# Fitting a minibinder to a YHYH domain-containing protein

This site on a YHYH domain-containing protein from Paenibacillus posed a mixed chemical problem. A leucine-rich helix and a tryptophan offered nonpolar surface to bury, while strands and loops presented backbone groups that needed well-aligned hydrogen bond partners. A 74-residue minibinder with three helices had to accommodate both. All structures and binding effects here were computed, and only experiments could confirm them.

Target sequence: MIFKKTILTIALLSLSFASFSSAHPGKTDSKGGHTCWTNCAKWGLKDGEYHYHKGGFFIGEIPTNKPTPSTSDVEEVIPAGHVKVTLPSFKVYINYKTGASDAQNSTLKYPLFLYNDIIYAPLNYDMCSTLTIENNWSSEVGLSLKKTDTEIGEGVRFQRIEGSSTQPTNMYAHLPTFNIFINDVWVDNGNEEYPFLVYNDVTYYPMTWHFNSKFGLTTGLKDNRFDIFKVD

Starting binder: MKANLGMSEEDMLSIIEKTADSLADYLEELEDEEIDYEFFKEAFEKFRDRIEIMLDVEVNVDVEELWEILKEED

Here is the predicted structure of the unmutated complex.
Amino acid sequence: MIFKKTILTIALLSLSFASFSSAHPGKTDSKGGHTCWTNCAKWGLKDGEYHYHKGGFFIGEIPTNKPTPSTSDVEEVIPAGHVKVTLPSFKVYINYKTGASDAQNSTLKYPLFLYNDIIYAPLNYDMCSTLTIENNWSSEVGLSLKKTDTEIGEGVRFQRIEGSSTQPTNMYAHLPTFNIFINDVWVDNGNEEYPFLVYNDVTYYPMTWHFNSKFGLTTGLKDNRFDIFKVD
Amino acid sequence: MKANLGMSEEDMLSIIEKTADSLADYLEELEDEEIDYEFFKEAFEKFRDRIEIMLDVEVNVDVEELWEILKEED
């Protein structure tokens, strides 16, 4: 029903935006930090550039230069070539067409984690099957990821086939040494502000709009809960 | 921390359109006699809540008024 879709679209467009905040939640320091991400523009700014941060930062969570995790300015608390990642404090839900399932993230063998306040998802069997991401590996090409038209939960609901684990207190990830393609387009990972990472031999992607949109995925973080949706 | 960092206004409108399409498709899979106001209200609010979560916005709609409009167009 084309006219019903139009009416529903108009209804859902009846939006009330909060004023854009000039500061991200939890940050009131000088604007030398992640200010360009939050204060420079509206949603959708291209974030291919890093700014040098002056002054103090949170210990162990360094605003990174994007070329390598072992930039020369990082203290030797973190293994060479690695960056620190952390488990999120919020719950992770996977949304189906009309329902949702708690992933019980902290007990997954490959949990979603945080790097520089960005949520990363594992590209393992369980998650790719659930999020309907096609994942192929070859030694000649590297990692090939493709969007599918399968909705979340249409064929496979989230299952913990790969098992459960408790993560160490200190989690470290590193850059992949292989090429990555999304929908047959090469990812210039060395120039990404939030690059793909490898943790426990599993590749992780940053759940930014830049990458999520390539898989037809959208996410939300509200009320200490992270939700994953497939919208396209 | 924000979900979907880098989303533009055009992207937000696209997400709203696709969510509306998904709701319409969901309702069309059902027979008309299976959809009363209470069922429609629950379905609409679920999809509205998804938009509010994904886009960090508030959708202000009188659902009963919307239902009356949709019934007239049917």

Each trial altered the baseline, meaning the best design up to that point. Residues belong to the binder unless identified as the target's.

## The N-terminal loop and other contact sites

Trial 1 combined N4→G, I15→V and I51→V, and gave a far poorer predicted binder. N4 had hydrogen-bonded to target T219, I15 had rested against target W209 and V231, and I51 against target L12. All three side chains shrank, plausibly removing both polar and nonpolar support, but the variant could not be placed reliably on the target.

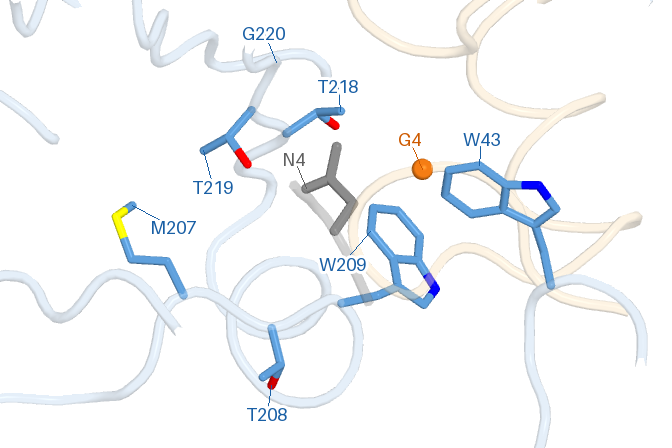
N4→G overlaid on the earlier pose near target W209 and T219, with the old side chain gray, the new residue orange and target residues blue. Here and below, any dashes link polar atoms that lie close in one sampled model; some don't hold up in repeat predictions, and the text doesn't count them.

In trial 2, M1→I left predicted affinity about the same. Isoleucine kept methionine's contacts with target F90, L114, I119 and L221, losing the one with target D117, while K18 slipped off target V231. This hydrophobic cluster apparently accepted either side chain. The baseline retained M1.

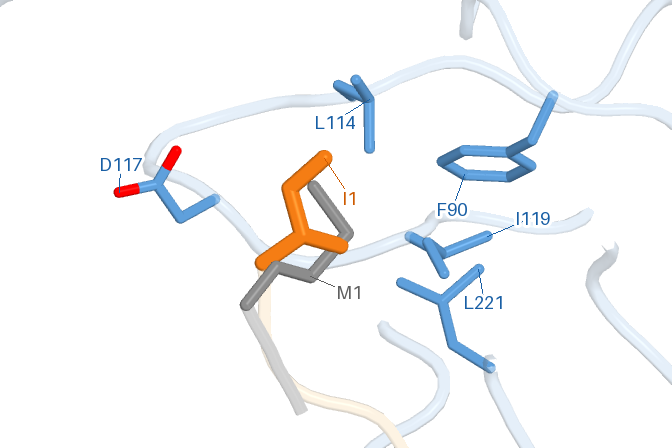
M1→I among target F90, L114, I119 and L221, with the old binder overlaid on the new pose.

With A3→Y, M7→K, E9→L and V57→Y, the design in trial 3 was far less likely to bind, by the model. A3 had lain against target T219 and G220, M7 against target W209, and V57 against target L15 and F17; E9 had no steady partner. No dependable complex emerged. Crowding by tyrosine or a charge beside the tryptophan could have contributed.

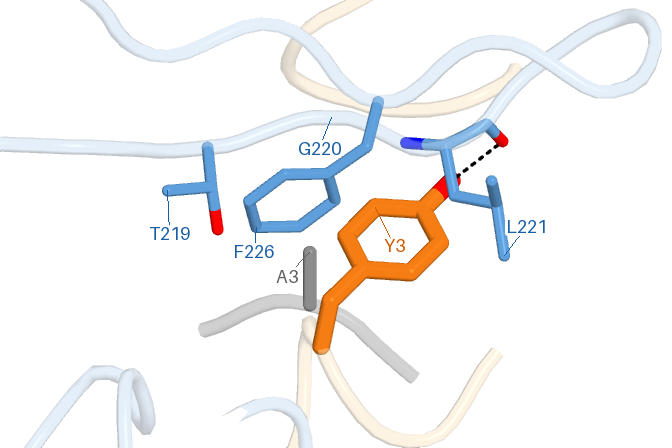
A3→Y beside target T219, G220 and L221.

## The first helix and the C-terminus

Trial 4 introduced S22→Q, E28→D and D74→N, and outperformed the baseline in silico. S22 had only grazed target K97, whereas the longer Q22 hydrogen-bonded to the backbone of target K230. Position 28 largely withdrew from target M1, and position 74 lost its salt bridge to target K4. The new hydrogen bond may have outweighed those losses, although no substitution was tested alone. All three were carried forward.

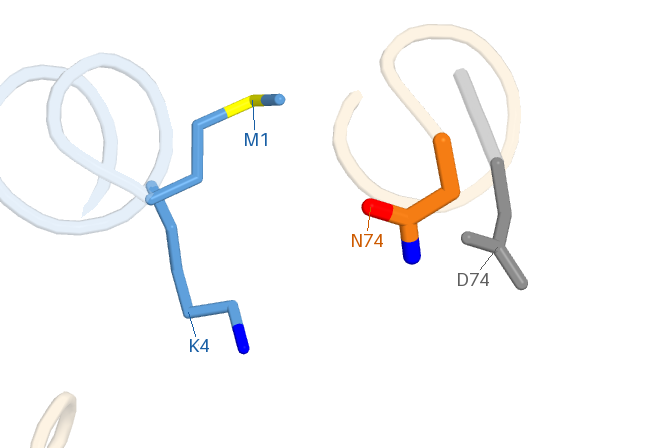
D74→N with target M1 and K4.

Trial 5 made I15→V alone, and predicted affinity increased. Valine, one carbon smaller, stayed against target W209 but no longer reached target V231. Those contacts did not explain the gain, though the result suggested that trial 1 had suffered from its other substitutions. V15 joined the baseline.

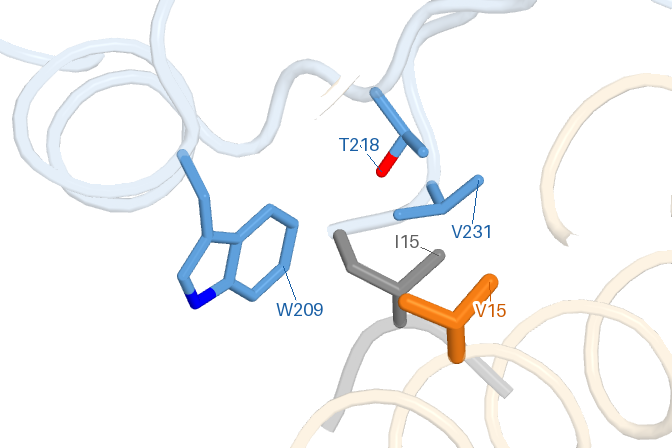
I15→V beside target W209, T218 and V231.

## Around the second helix and the following loop

E17→K, V57→T and V59→A, in trial 6, were together predicted to be very harmful. E17 had touched target T9, V57 had brushed target S16, and V59 had leaned on target L12. The variant's placement was uncertain. Alanine may have left the target's leucine less well covered, but the charge reversal at position 17 was another candidate.

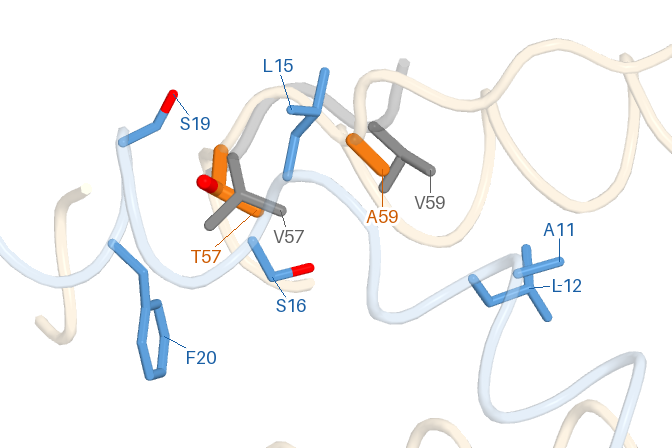
V57→T and V59→A overlaid on the earlier pose near target L12, L15 and S16.

Trial 7 tested R50→H, and predicted affinity decreased sharply. Arginine had hydrogen-bonded to the backbone of target Y96 and K97 while lying against target F229. Its long chain ends in a group with several hydrogen bond donors, which suits that double role. Histidine probably lacked the reach, and this substitution alone left the binder without a convincing fit.

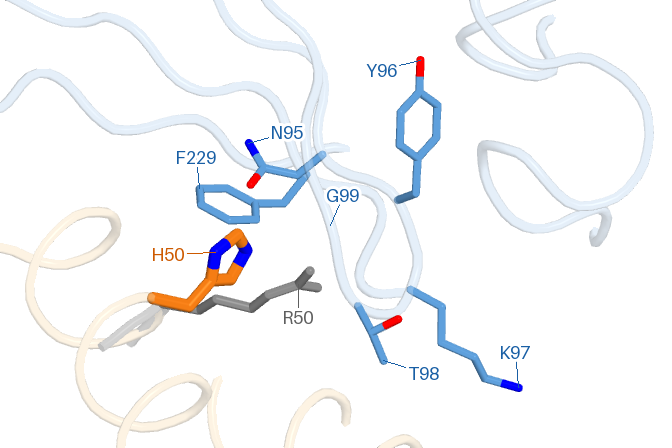
R50→H overlaid on the earlier pose near target Y96, K97 and F229.

Trial 8, comprising K18→L, F47→I and E73→D, badly underperformed in silico. K18 had contacted target V231 and formed a salt bridge with target D232, F47 had skimmed target K97, and E73 had met target I7. Leucine cannot form a salt bridge, which offered one explanation, but with three substitutions and no trustworthy structure the cause stayed open.

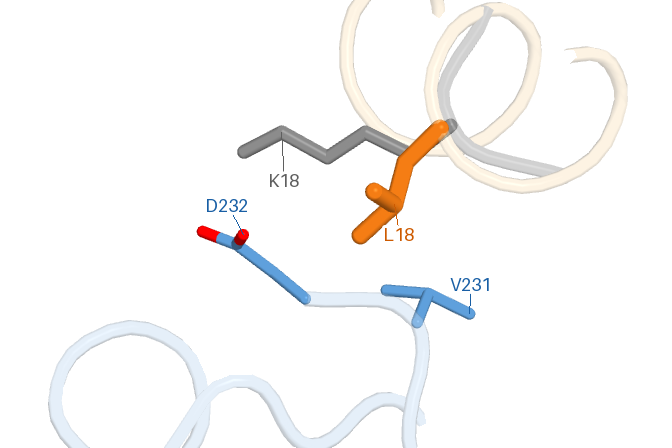
K18→L overlaid on the earlier pose near target V231 and D232.

In trial 9, V61→T was predicted to be harmless, without being helpful. Threonine resembles valine in shape, and it preserved the contact with target A11 while adding a hydrogen bond to that residue's backbone. The bond may merely have repaid the cost of taking a hydroxyl out of water. V61 stayed.

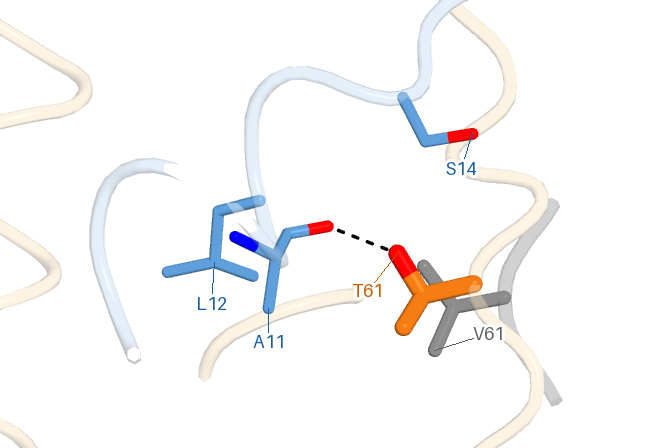
V61→T beside target A11, L12 and S14.

## Around the target's W209 and neighbouring strands

Trial 10 brought together N4→D, L27→N and E58→A, making binding much less likely, by the model. D4 lost asparagine's hydrogen bonds to target T219, N27 lost leucine's contact with target F3, and position 58 remained peripheral. The binder shifted, and its M1 left target L114, D117 and I119. Unlike asparagine, aspartate has no side-chain donor, which may have helped unseat the loop.

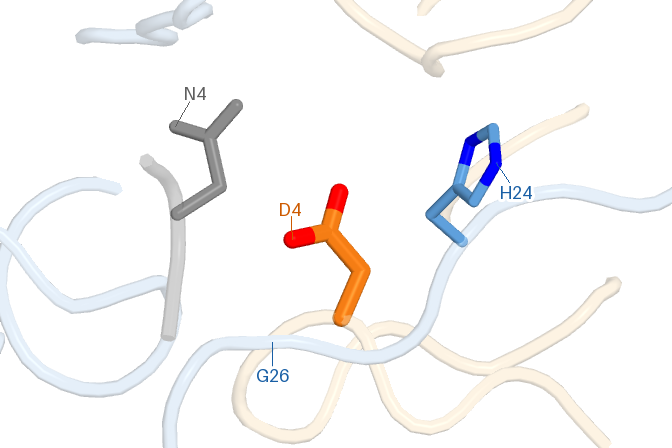
N4→D near target H24 and G26, with the old binder overlaid on the new pose.

K2→E, E9→W and R48→K produced a much poorer predicted binder in trial 11. Position 2 still had no steady partner, position 9 moved from target F20 to target F17, and position 48 still only grazed target L12. Elsewhere, E73 gained contact with target F3, while N4 and L5 lost packing against target T219 and I118, respectively. These modest changes did not clearly explain so large a decline.

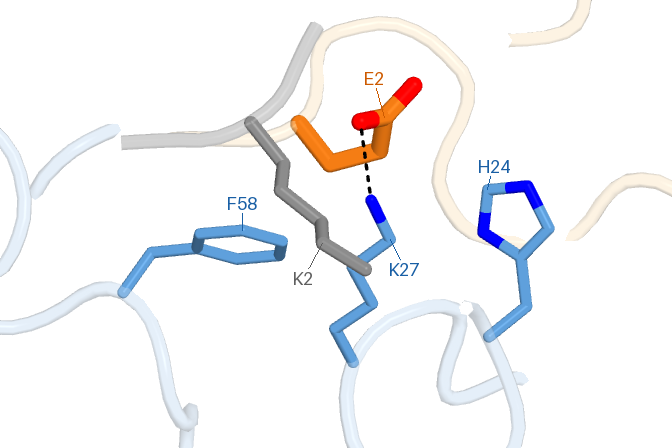
K2→E with target H24, K27 and F58.

In trial 12, M7→F, E9→M and D11→W decreased predicted affinity steeply. M7 and D11 had both lain against target W209, with D11 also hydrogen-bonding to it, and E9 had touched target F20. The new arrangement could not be modelled with confidence. Two added aromatic side chains may have crowded the target's tryptophan while depriving it of a hydrogen bond acceptor.

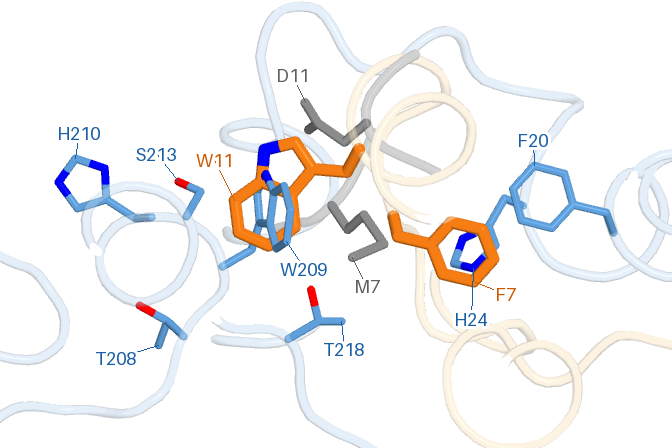
D11→W and M7→F overlaid on the earlier pose near target F20, W209 and H210.

Trial 13 isolated N4→G, which was predicted to be very harmful. Glycine lost all contact with target T219. Neighbouring L5 also lost its packing against target I118 and Y194 and its backbone hydrogen bond to target W209. Asparagine therefore seemed to hold this stretch of loop in position, consistent with trials 1 and 10.

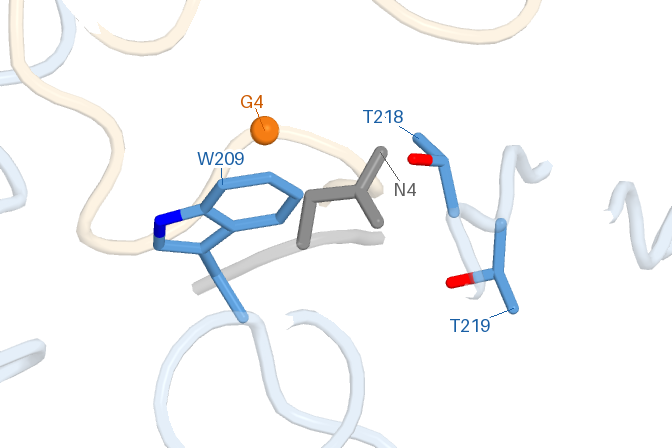
N4→G beside target W209, T218 and T219.

The design in trial 14 carried E17→T, A24→G and M54→W, and underperformed in silico by a wide margin. E17 and A24 had contacted target T9 and K5, respectively, while M54 had nestled among target T218, F229 and V231. No reliable placement was found. Rigid tryptophan may not have fitted where flexible methionine did, and glycine could have destabilized the first helix.

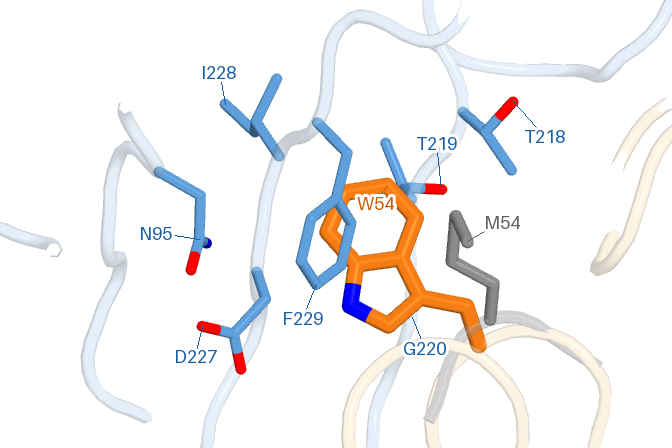
M54→W overlaid on the earlier pose near target T218, G220 and F229.

Trial 15 combined M1→I, A3→V, L5→E and L70→I, yielding a better predicted binder. I1 occupied the same hydrophobic cluster as in trial 2, and V3 contacted target G220 and L221 instead of target T219 and G220. E5 gave up leucine's packing against target I118 and Y194 but kept the backbone hydrogen bond to target W209. Position 70 moved from target I7 to target F3.

Meanwhile, the unchanged K2 settled against target I118 and hydrogen-bonded to target Y194 and the backbone of target D117. N4 lost packing against target T219 but kept its hydrogen bonds, and K18 left target V231. A better-seated loop was a plausible reason for the gain, though no single substitution could be credited. All four entered the baseline.

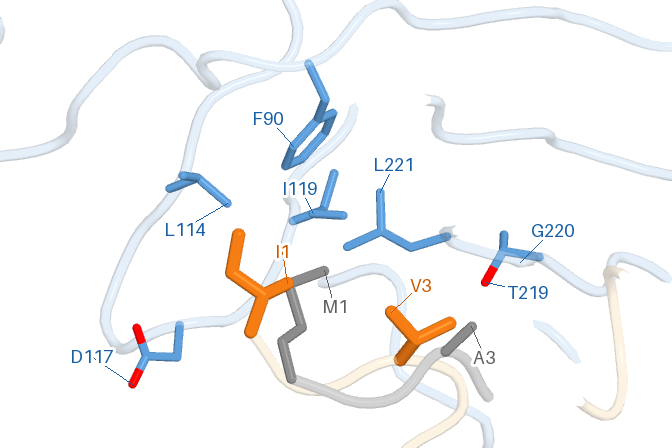
M1→I and A3→V among target F90, L114, I119, G220 and L221.

## The nonpolar faces of the helices

In trial 16, V15→F, F44→L and F47→Q made the design far less likely to bind, by the model. V15 had touched target W209, F44 had covered target A11 and L12, and F47 had brushed target K97 and T98. The resulting complex was too uncertain to interpret. Extra bulk at position 15, or the loss of two aromatic rings from the second helix, might have disrupted packing.

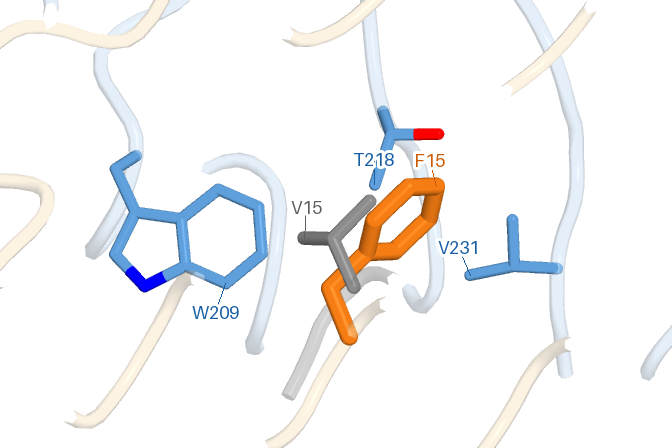
V15→F beside target W209, T218 and V231.

Trial 17 tested I16→V, which roughly matched the baseline in silico. Valine still reached target L12 and L13, suggesting that either branched side chain sufficed. V3 gained contact with target T219 and V59 with target L15, while E73 lost target I7. The baseline kept I16.

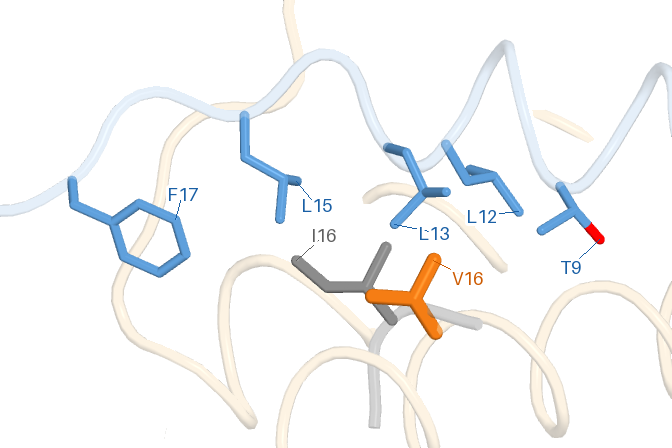
I16→V beside target L12 and L13.

N4→K, V15→S, F44→L and V59→T were combined in trial 18, and predicted affinity decreased greatly. N4 had hydrogen-bonded to target T219, V15 had met target W209, and both F44 and V59 had contacted target L12. The variant had no well-defined position on the target. Losing N4 was a likely contributor, given trial 13, and the new hydroxyl groups may have suited their nonpolar surroundings poorly.

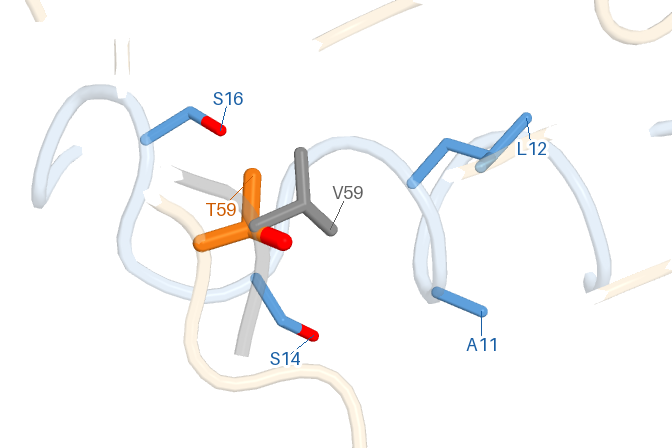
V59→T overlaid on the earlier pose near target A11, L12 and S14.

## The interface as a whole

The best design came from trial 15 and was a far better predicted binder than the starting one. It carried M1→I, A3→V, L5→E, I15→V, S22→Q, E28→D, L70→I and D74→N.

Final binder: IKVNEGMSEEDMLSVIEKTADQLADYLDELEDEEIDYEFFKEAFEKFRDRIEIMLDVEVNVDVEELWEIIKEEN

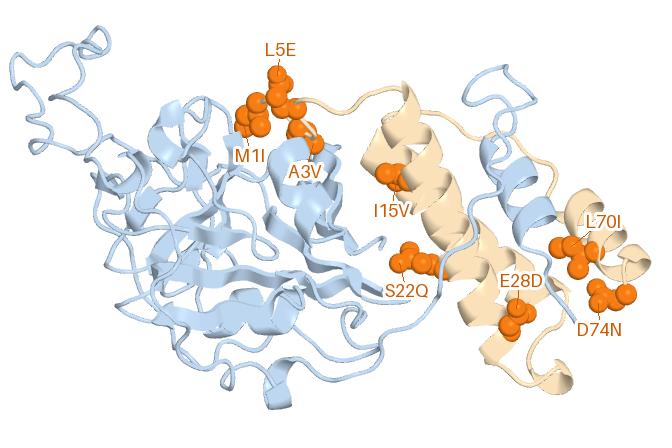
The final complex, with the target pale blue, the binder pale orange and side chains that differ from the start as orange spheres.

The predictions most clearly favored two polar anchors on the target's backbone: asparagine at position 4, facing target T219, and arginine at position 50, facing target Y96 and K97. N4→G and R50→H were each predicted to be very harmful alone.

Around these anchors, the predictions favored moderately sized nonpolar side chains: methionine or isoleucine at position 1 in the cluster around target F90, valine at position 15 against target W209, and isoleucine or valine at position 16 against target L12 and L13. V3 and Q22 also featured in predicted gains, but only alongside other substitutions.

On the weaker evidence of grouped substitutions, the predictions favored keeping D11's hydrogen bond, K18's salt bridge and the nonpolar cover from F44 and V59, and avoiding bulky aromatics at positions 3, 7, 11, 15 and 54.